# Designing a minibinder against a DUF4252 domain

The starting design was a helical minibinder of 73 residues that laid its first and third helices across the strands of a DUF4252 domain-containing protein from Flavobacteriales. All structures and outcomes described here are computational predictions, and none comes from an assay.

Target sequence: MRTLLTTFAFLLISALSFGQIEFDKIYASPSEDGATQYLRIYEDGLVLMVATKDDISQVKEYFTKESEGKTGVVLYKSQSKIKEGKKASFVLENDGNKINCIAQGMGTTLTLVMMSPTMGKQQKDFKVIE

Starting design: DEEFRLMSRLMDIAMEVAEIARENGIDDYEEVMRRVKEYVAENMSEETRRRAFELLEEDEEIFRVFIEQVLSA

On the binder's first helix, Phe4, Met7, Met11 and Met15 covered a largely nonpolar patch around the target's Ile102, Val113 and Met115. On the third, Ile62, Val65, Phe66 and Gln69 ran from the target's Ser89 and Val91 to its Asn100 and Pro117. The binder's Asp1 and Glu3 formed salt bridges with target Lys87, and its Asp12 formed one with target Lys121.

Each round made replacements in the working design, the best binder so far, and was judged against it.

## 1. Methionine 7 to leucine

Replacing methionine 7 with leucine in the first helix was predicted to be very helpful, and the variant became the working design. Both side chains rested against the target's Ile102, but leucine is less flexible and may have fitted there at a lower cost in mobility. The salt bridge to target Lys87 passed from the binder's Asp1 and Glu3 to its Asp59.

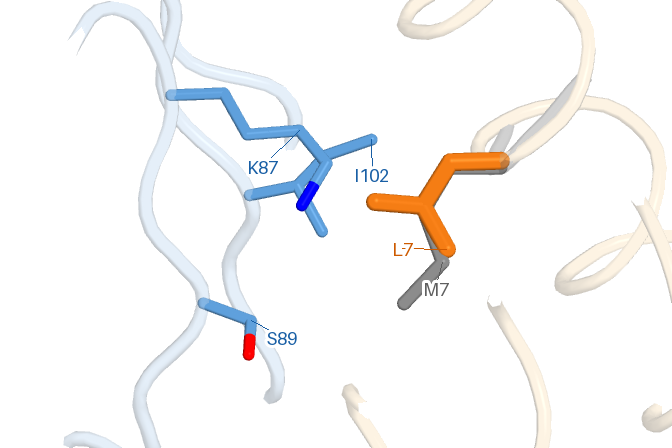
Methionine 7 to leucine near target Lys87, Ser89 and Ile102, with the old side chain in gray, the new one in orange and target residues in blue. Each close-up shows one of several predicted models, with close polar atoms joined by dashes; only those that persist from model to model count as bonds in the text.

## 2. Glutamate 58 to methionine, isoleucine 62 to valine

Two third-helix replacements, glutamate 58 to methionine and isoleucine 62 to valine, were together predicted to be harmful and were dropped. Glu58 had grazed the target's Lys87, whereas methionine found no lasting partner. Val62 kept isoleucine's contacts with target Ser89 and Phe90 and added Asn100. Losing a negative charge near the lysine may have mattered, but the two effects could not be separated.

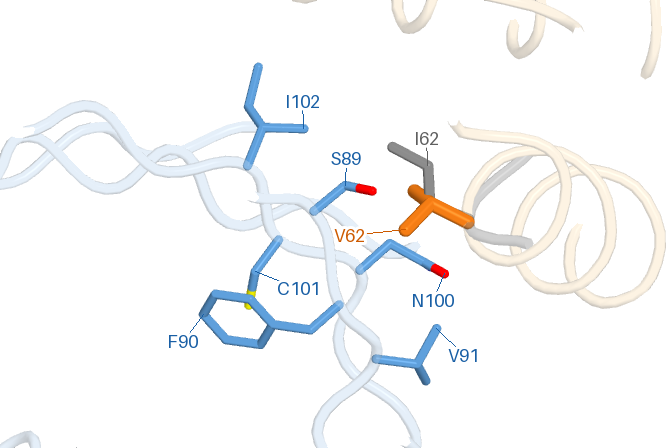
Isoleucine 62 to valine among target Ser89, Phe90, Val91, Asn100, Cys101 and Ile102.

## 3. Valine 65 to tryptophan

Valine 65 to tryptophan was predicted to be very harmful. The small third-helix valine had nestled against the target's Val91 and Lys98, and with tryptophan the binder could not be placed reliably. The large ring probably lacked room.

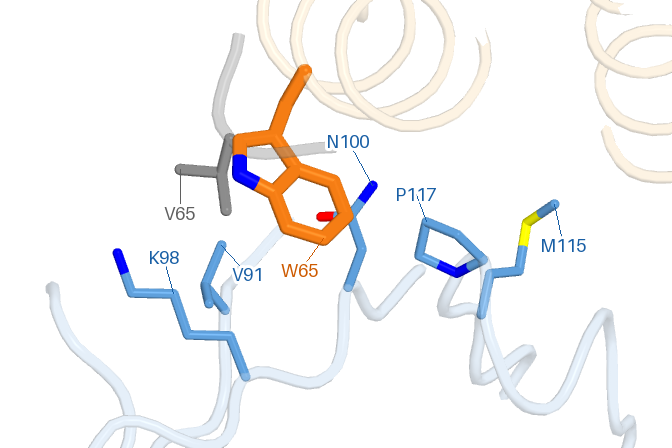
Valine 65 to tryptophan beside target Val91, Lys98, Asn100, Met115 and Pro117.

## 4. Glutamate 58 to alanine

The prediction for glutamate 58 to alanine was strongly harmful. Alanine gave up only a fleeting contact with the target's Lys87, and the binder's Glu3 even regained its salt bridge there. The contacts did not explain so large a loss, though longer-range attraction between Glu58 and the lysine may have contributed.

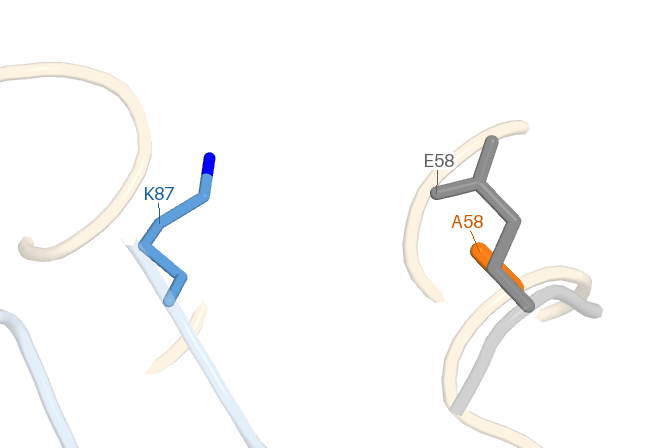
Glutamate 58 to alanine near target Lys87.

## 5. Glutamine 69 to methionine

Changing glutamine 69 to methionine, late in the third helix, was predicted to do great harm. Glutamine had hydrogen bonded to the target's Asn100 and the backbone of Lys98 while touching Pro117. Methionine has a similar length but no amide to make those bonds, which may be why the variant had no dependable docking position.

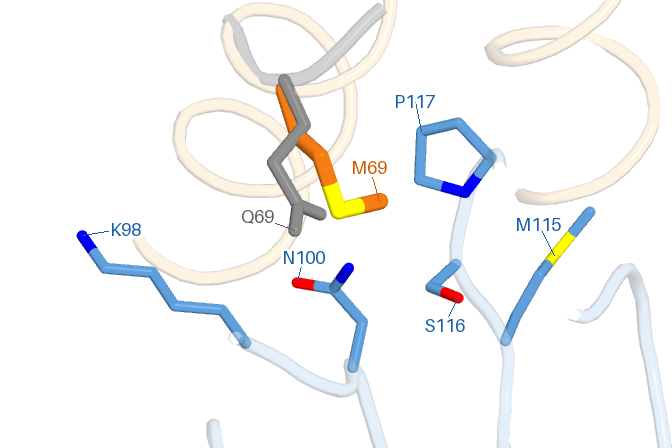
Glutamine 69 to methionine, with the variant laid onto the earlier design's pose, near target Lys98, Asn100, Met115, Ser116 and Pro117.

## 6. Methionine 11 to isoleucine

Methionine 11 to isoleucine was predicted to be severely harmful. From the first helix, methionine had reached the target's Asn100, Ile102, Val113 and Met115, while the variant's placement was uncertain. Isoleucine is also nonpolar, but it is shorter and branches near the backbone, so reach and shape probably mattered.

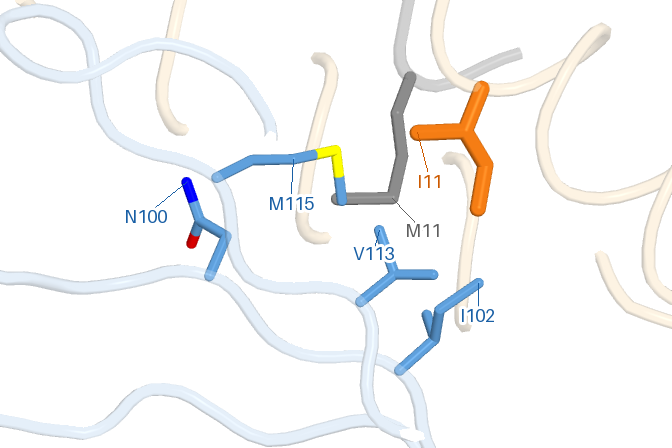
Methionine 11 to isoleucine facing target Asn100, Ile102, Val113 and Met115.

## 7. Aspartate 12 to tryptophan

Great harm was predicted from replacing aspartate 12 with tryptophan. The ring lay against the target's Met115 and Lys121 but could not keep aspartate's salt bridge to that lysine. The binder's Glu61, Val65 and Val70 also lost contacts, suggesting that added bulk on the first helix disturbed the third.

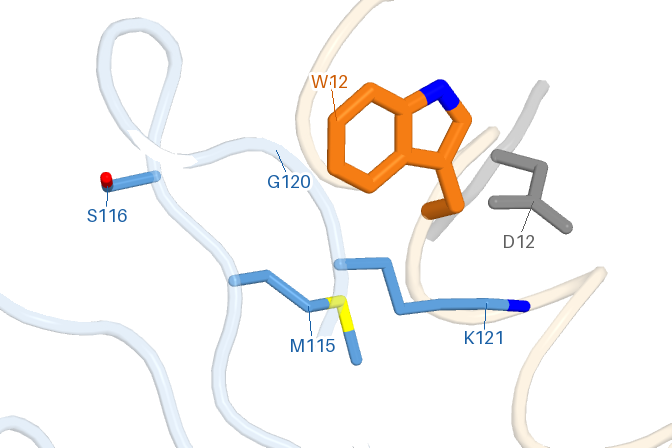
Aspartate 12 to tryptophan beside target Met115, Ser116, Gly120 and Lys121.

## 8. Glutamate 3 to aspartate

Shortening glutamate 3 to aspartate was predicted to be helpful, and this replacement joined Leu7 in the working design. Glu3 had made no persistent contact, whereas Asp3 settled against the target's Lys87, and the binder's Asp1 gained a backbone hydrogen bond with target Gln104. The shorter acid may have seated the start of the helix better while keeping its charge.

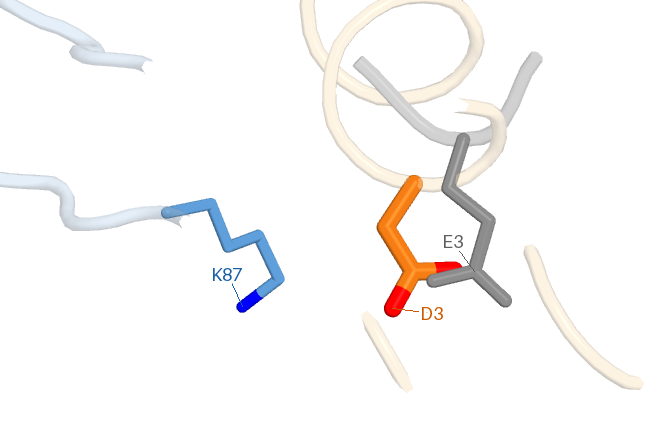
Glutamate 3 to aspartate next to target Lys87.

## 9. Isoleucine 62 to leucine

Isoleucine 62 to leucine was predicted to be very harmful. Leucine still met the target's Ser89 but traded Phe90 for Asn100, and the binder's Asp59 lost its salt bridge to target Lys87. Moving the branch farther along the side chain may have shifted the third helix unfavorably.

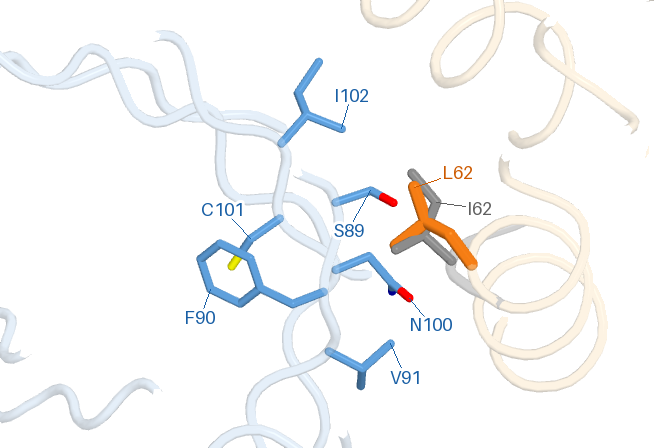
Isoleucine 62 to leucine among target Ser89, Phe90, Val91, Asn100, Cys101 and Ile102.

## 10. Methionine 11 to glutamate, valine 65 to glutamate

Methionine 11 to glutamate, combined with valine 65 to glutamate, was predicted to be highly harmful. Glu11 kept the target's Met115 but lost Ile102 and Val113. Glu65 retained valine's contacts and added a salt bridge to target Lys98. Placing a charge on the nonpolar patch was a plausible cause, though neither replacement was tried alone.

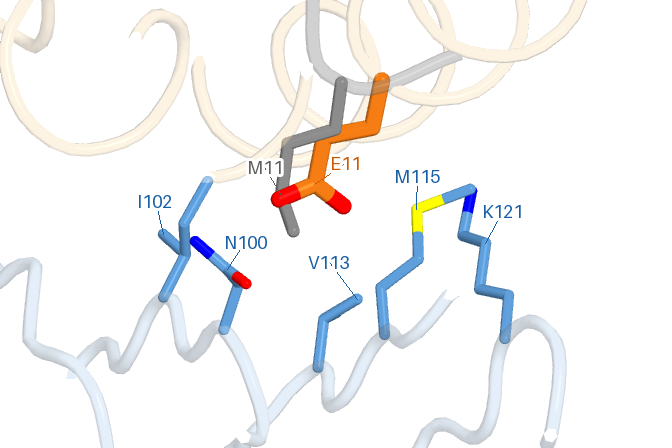
Methionine 11 to glutamate facing target Asn100, Ile102, Val113, Met115 and Lys121.

## 11. Methionine 11 to glycine, isoleucine 62 to valine

Pairing methionine 11 to glycine with isoleucine 62 to valine was predicted to cause serious harm. Glycine only brushed the target's Met115, leaving Ile102 and Val113 without methionine's cover. Val62 kept its predecessor's partners and added target Asn100 and Ile102. Glycine could have both hollowed the interface and weakened the helix, but its share of the loss was not isolated.

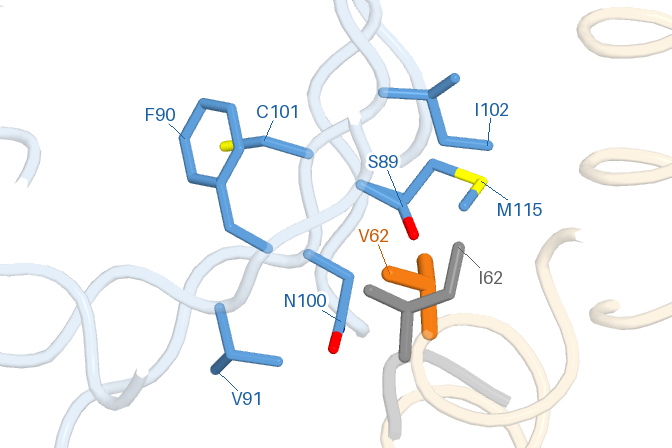
Isoleucine 62 to valine near target Ser89, Phe90, Val91, Asn100, Cys101, Ile102 and Met115.

## 12. Leucine 7 to tyrosine, phenylalanine 66 to methionine

Leucine 7 to tyrosine and phenylalanine 66 to methionine were jointly predicted to be very harmful. Tyr7 stayed on the target's Ile102 but lost the contact leucine had by then made with Lys87. In the third helix, Met66 kept target Asn100 and gave up Met115, Ser116 and Pro117. Either a poorly fitting tyrosine or the thinner cover around Met115 could have been responsible.

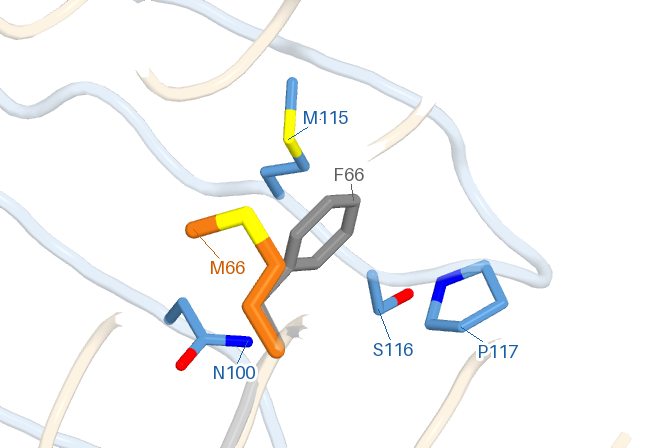
Phenylalanine 66 to methionine beside target Asn100, Met115, Ser116 and Pro117.

## 13. Aspartate 59 to asparagine

Neutralizing aspartate 59 to asparagine was predicted to be strongly harmful. Asparagine preserved the contact and hydrogen bond with the target's Ser89 but not the salt bridge to Lys87. Because the side chains are so alike in shape, the charge probably mattered, and a new bridge from the binder's Asp1 did not compensate.

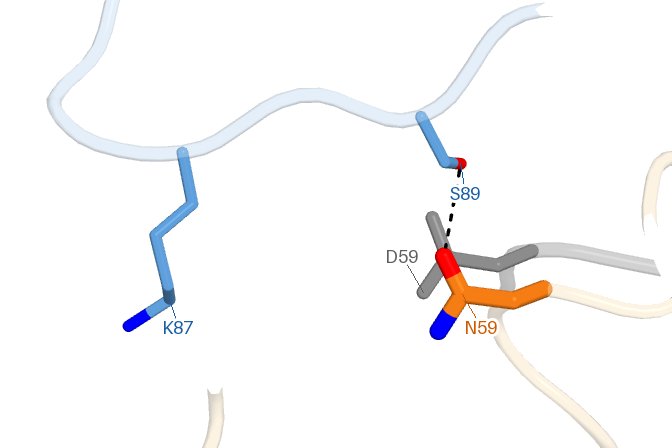
Aspartate 59 to asparagine near target Lys87 and Ser89.

## 14. Aspartate 3 to arginine

For aspartate 3 to arginine, the predicted effect was very harmful. Arginine did not keep aspartate's contact with the target's Lys87, and the binder's Leu7 and Asp59 also lost their hold on it. Repulsion between the positive side chains was a likely reason.

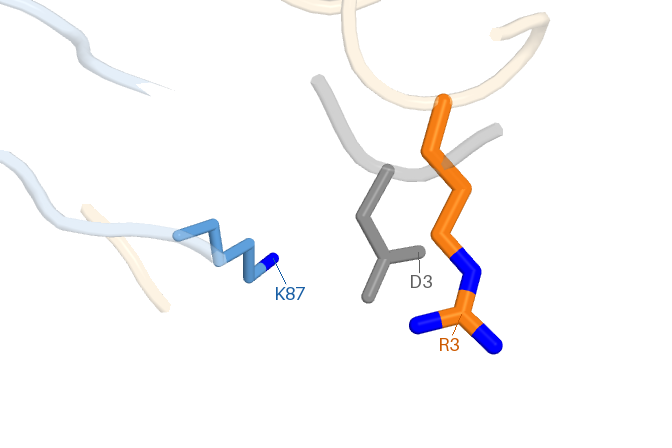
Aspartate 3 to arginine next to target Lys87.

## 15. Isoleucine 62 to methionine

Isoleucine 62 to methionine was predicted to be harmless but brought no clear gain, so isoleucine stayed. Methionine kept the target's Ser89 and exchanged Phe90 for Val91 and Asn100. As with leucine, the binder's Asp59 lost its bridge to target Lys87, but this time Glu58 took it over. The unbranched chain may have adapted where leucine could not.

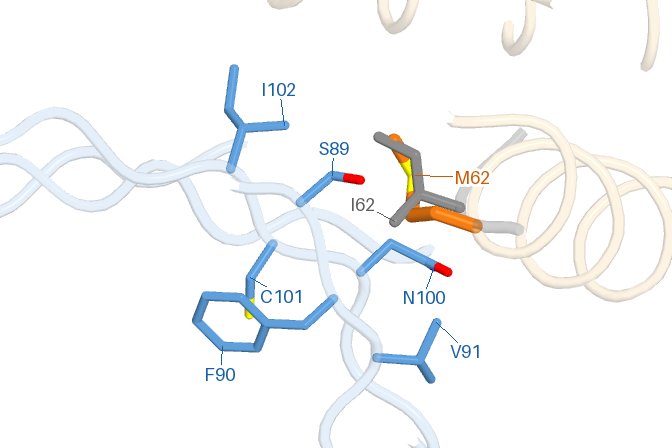
Isoleucine 62 to methionine among target Ser89, Phe90, Val91, Asn100, Cys101 and Ile102.

## 16. Methionine 15 to phenylalanine, phenylalanine 66 to leucine

Methionine 15 to phenylalanine, together with phenylalanine 66 to leucine, was predicted to be helpful, and both entered the working design. Phe15 kept the target's Met115 and extended to Pro117. Leu66 released target Ser116 and Pro117 while holding Asn100 and Met115. In effect the aromatic ring moved from the third helix to the first, and the pair may have fitted this surface better, though neither could be credited alone.

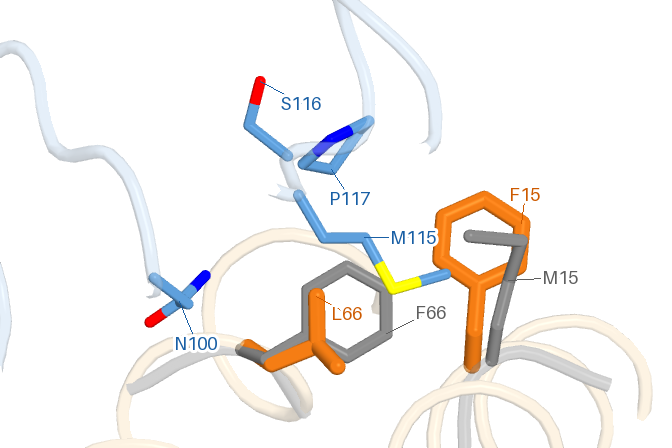
Phenylalanine 66 to leucine and methionine 15 to phenylalanine around target Asn100, Met115, Ser116 and Pro117.

## 17. Glutamine 69 to histidine

Substituting histidine for glutamine 69 was predicted to be very harmful. Histidine still touched the target's Pro117 but made neither the hydrogen bond to Asn100 nor that to the Lys98 backbone. Taken with the methionine result, this suggested that the site needed the reach and geometry of glutamine's amide.

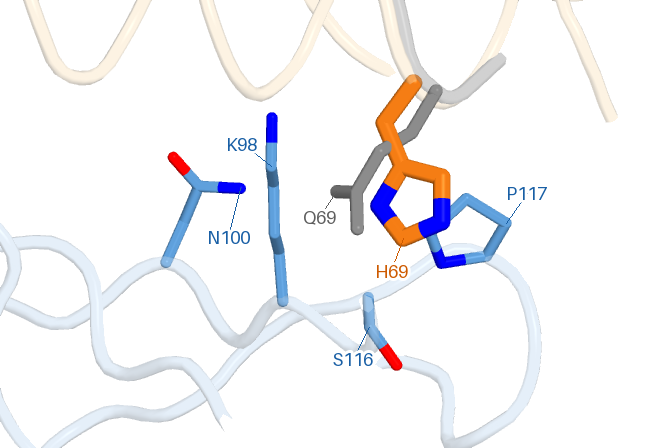
Glutamine 69 to histidine near target Lys98, Asn100, Ser116 and Pro117.

## 18. Phenylalanine 15 to tyrosine, isoleucine 62 to valine

The combination of phenylalanine 15 to tyrosine and isoleucine 62 to valine was predicted to be harmless, with no clear benefit, and was not kept. Tyr15 still covered the target's Met115 and Pro117, and Val62 still met its Ser89 and Phe90. This tolerance hinted that valine's partner replacements had caused much of the harm in rounds 2 and 11.

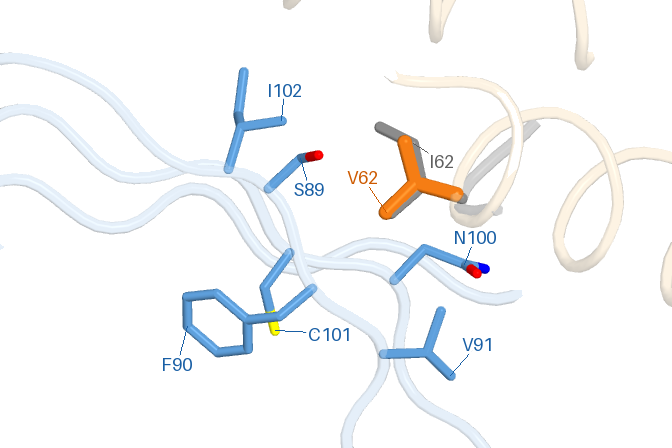
Isoleucine 62 to valine beside target Ser89, Phe90, Val91, Asn100, Cys101 and Ile102.

## The final design

The best design overall came from round 16 and carried Asp3, Leu7, Phe15 and Leu66. It was predicted to be a large improvement on the start, and its interface was modelled with confidence.

Final design: DEDFRLLSRLMDIAFEVAEIARENGIDDYEEVMRRVKEYVAENMSEETRRRAFELLEEDEEIFRVLIEQVLSA

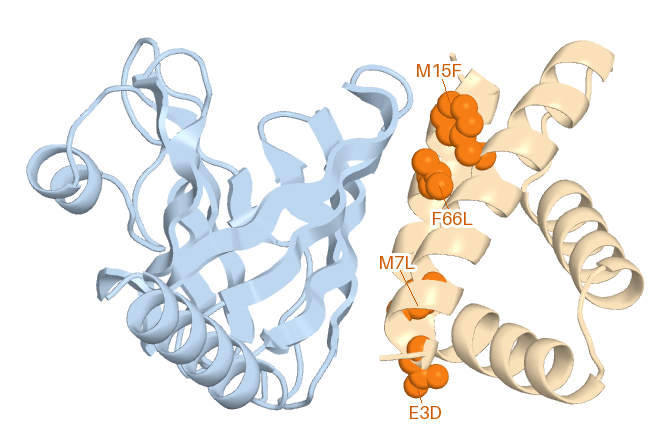
The whole final complex, with the target in pale blue, the binder in pale orange and the side chains that differ from the start as orange spheres.

## What the target wants from a binder

The predictions favored nonpolar cover for the target's Ile102, Met115 and Pro117. This came from leucine at binder position 7, a long, flexible methionine at 11, and an aromatic ring at 15 paired with leucine at 66. The binder's Phe4 also made broad contact but was never varied. Over the target's Ser89 and Val91, binder position 62 suited isoleucine and tolerated methionine or, alongside Tyr15, valine, while 65 did best with a small valine.

Around this core, the predictions favored acids at binder positions 3, 58 and 59 near target Lys87, with aspartate preferred at 3. They also favored the binder's Asp12 opposite target Lys121, and its Gln69 for hydrogen bonds to target Lys98 and Asn100. They argued against removing or reversing those charges, giving up the amide at 69, shortening or charging position 11, and placing leucine at 62 or tryptophan at 12 or 65.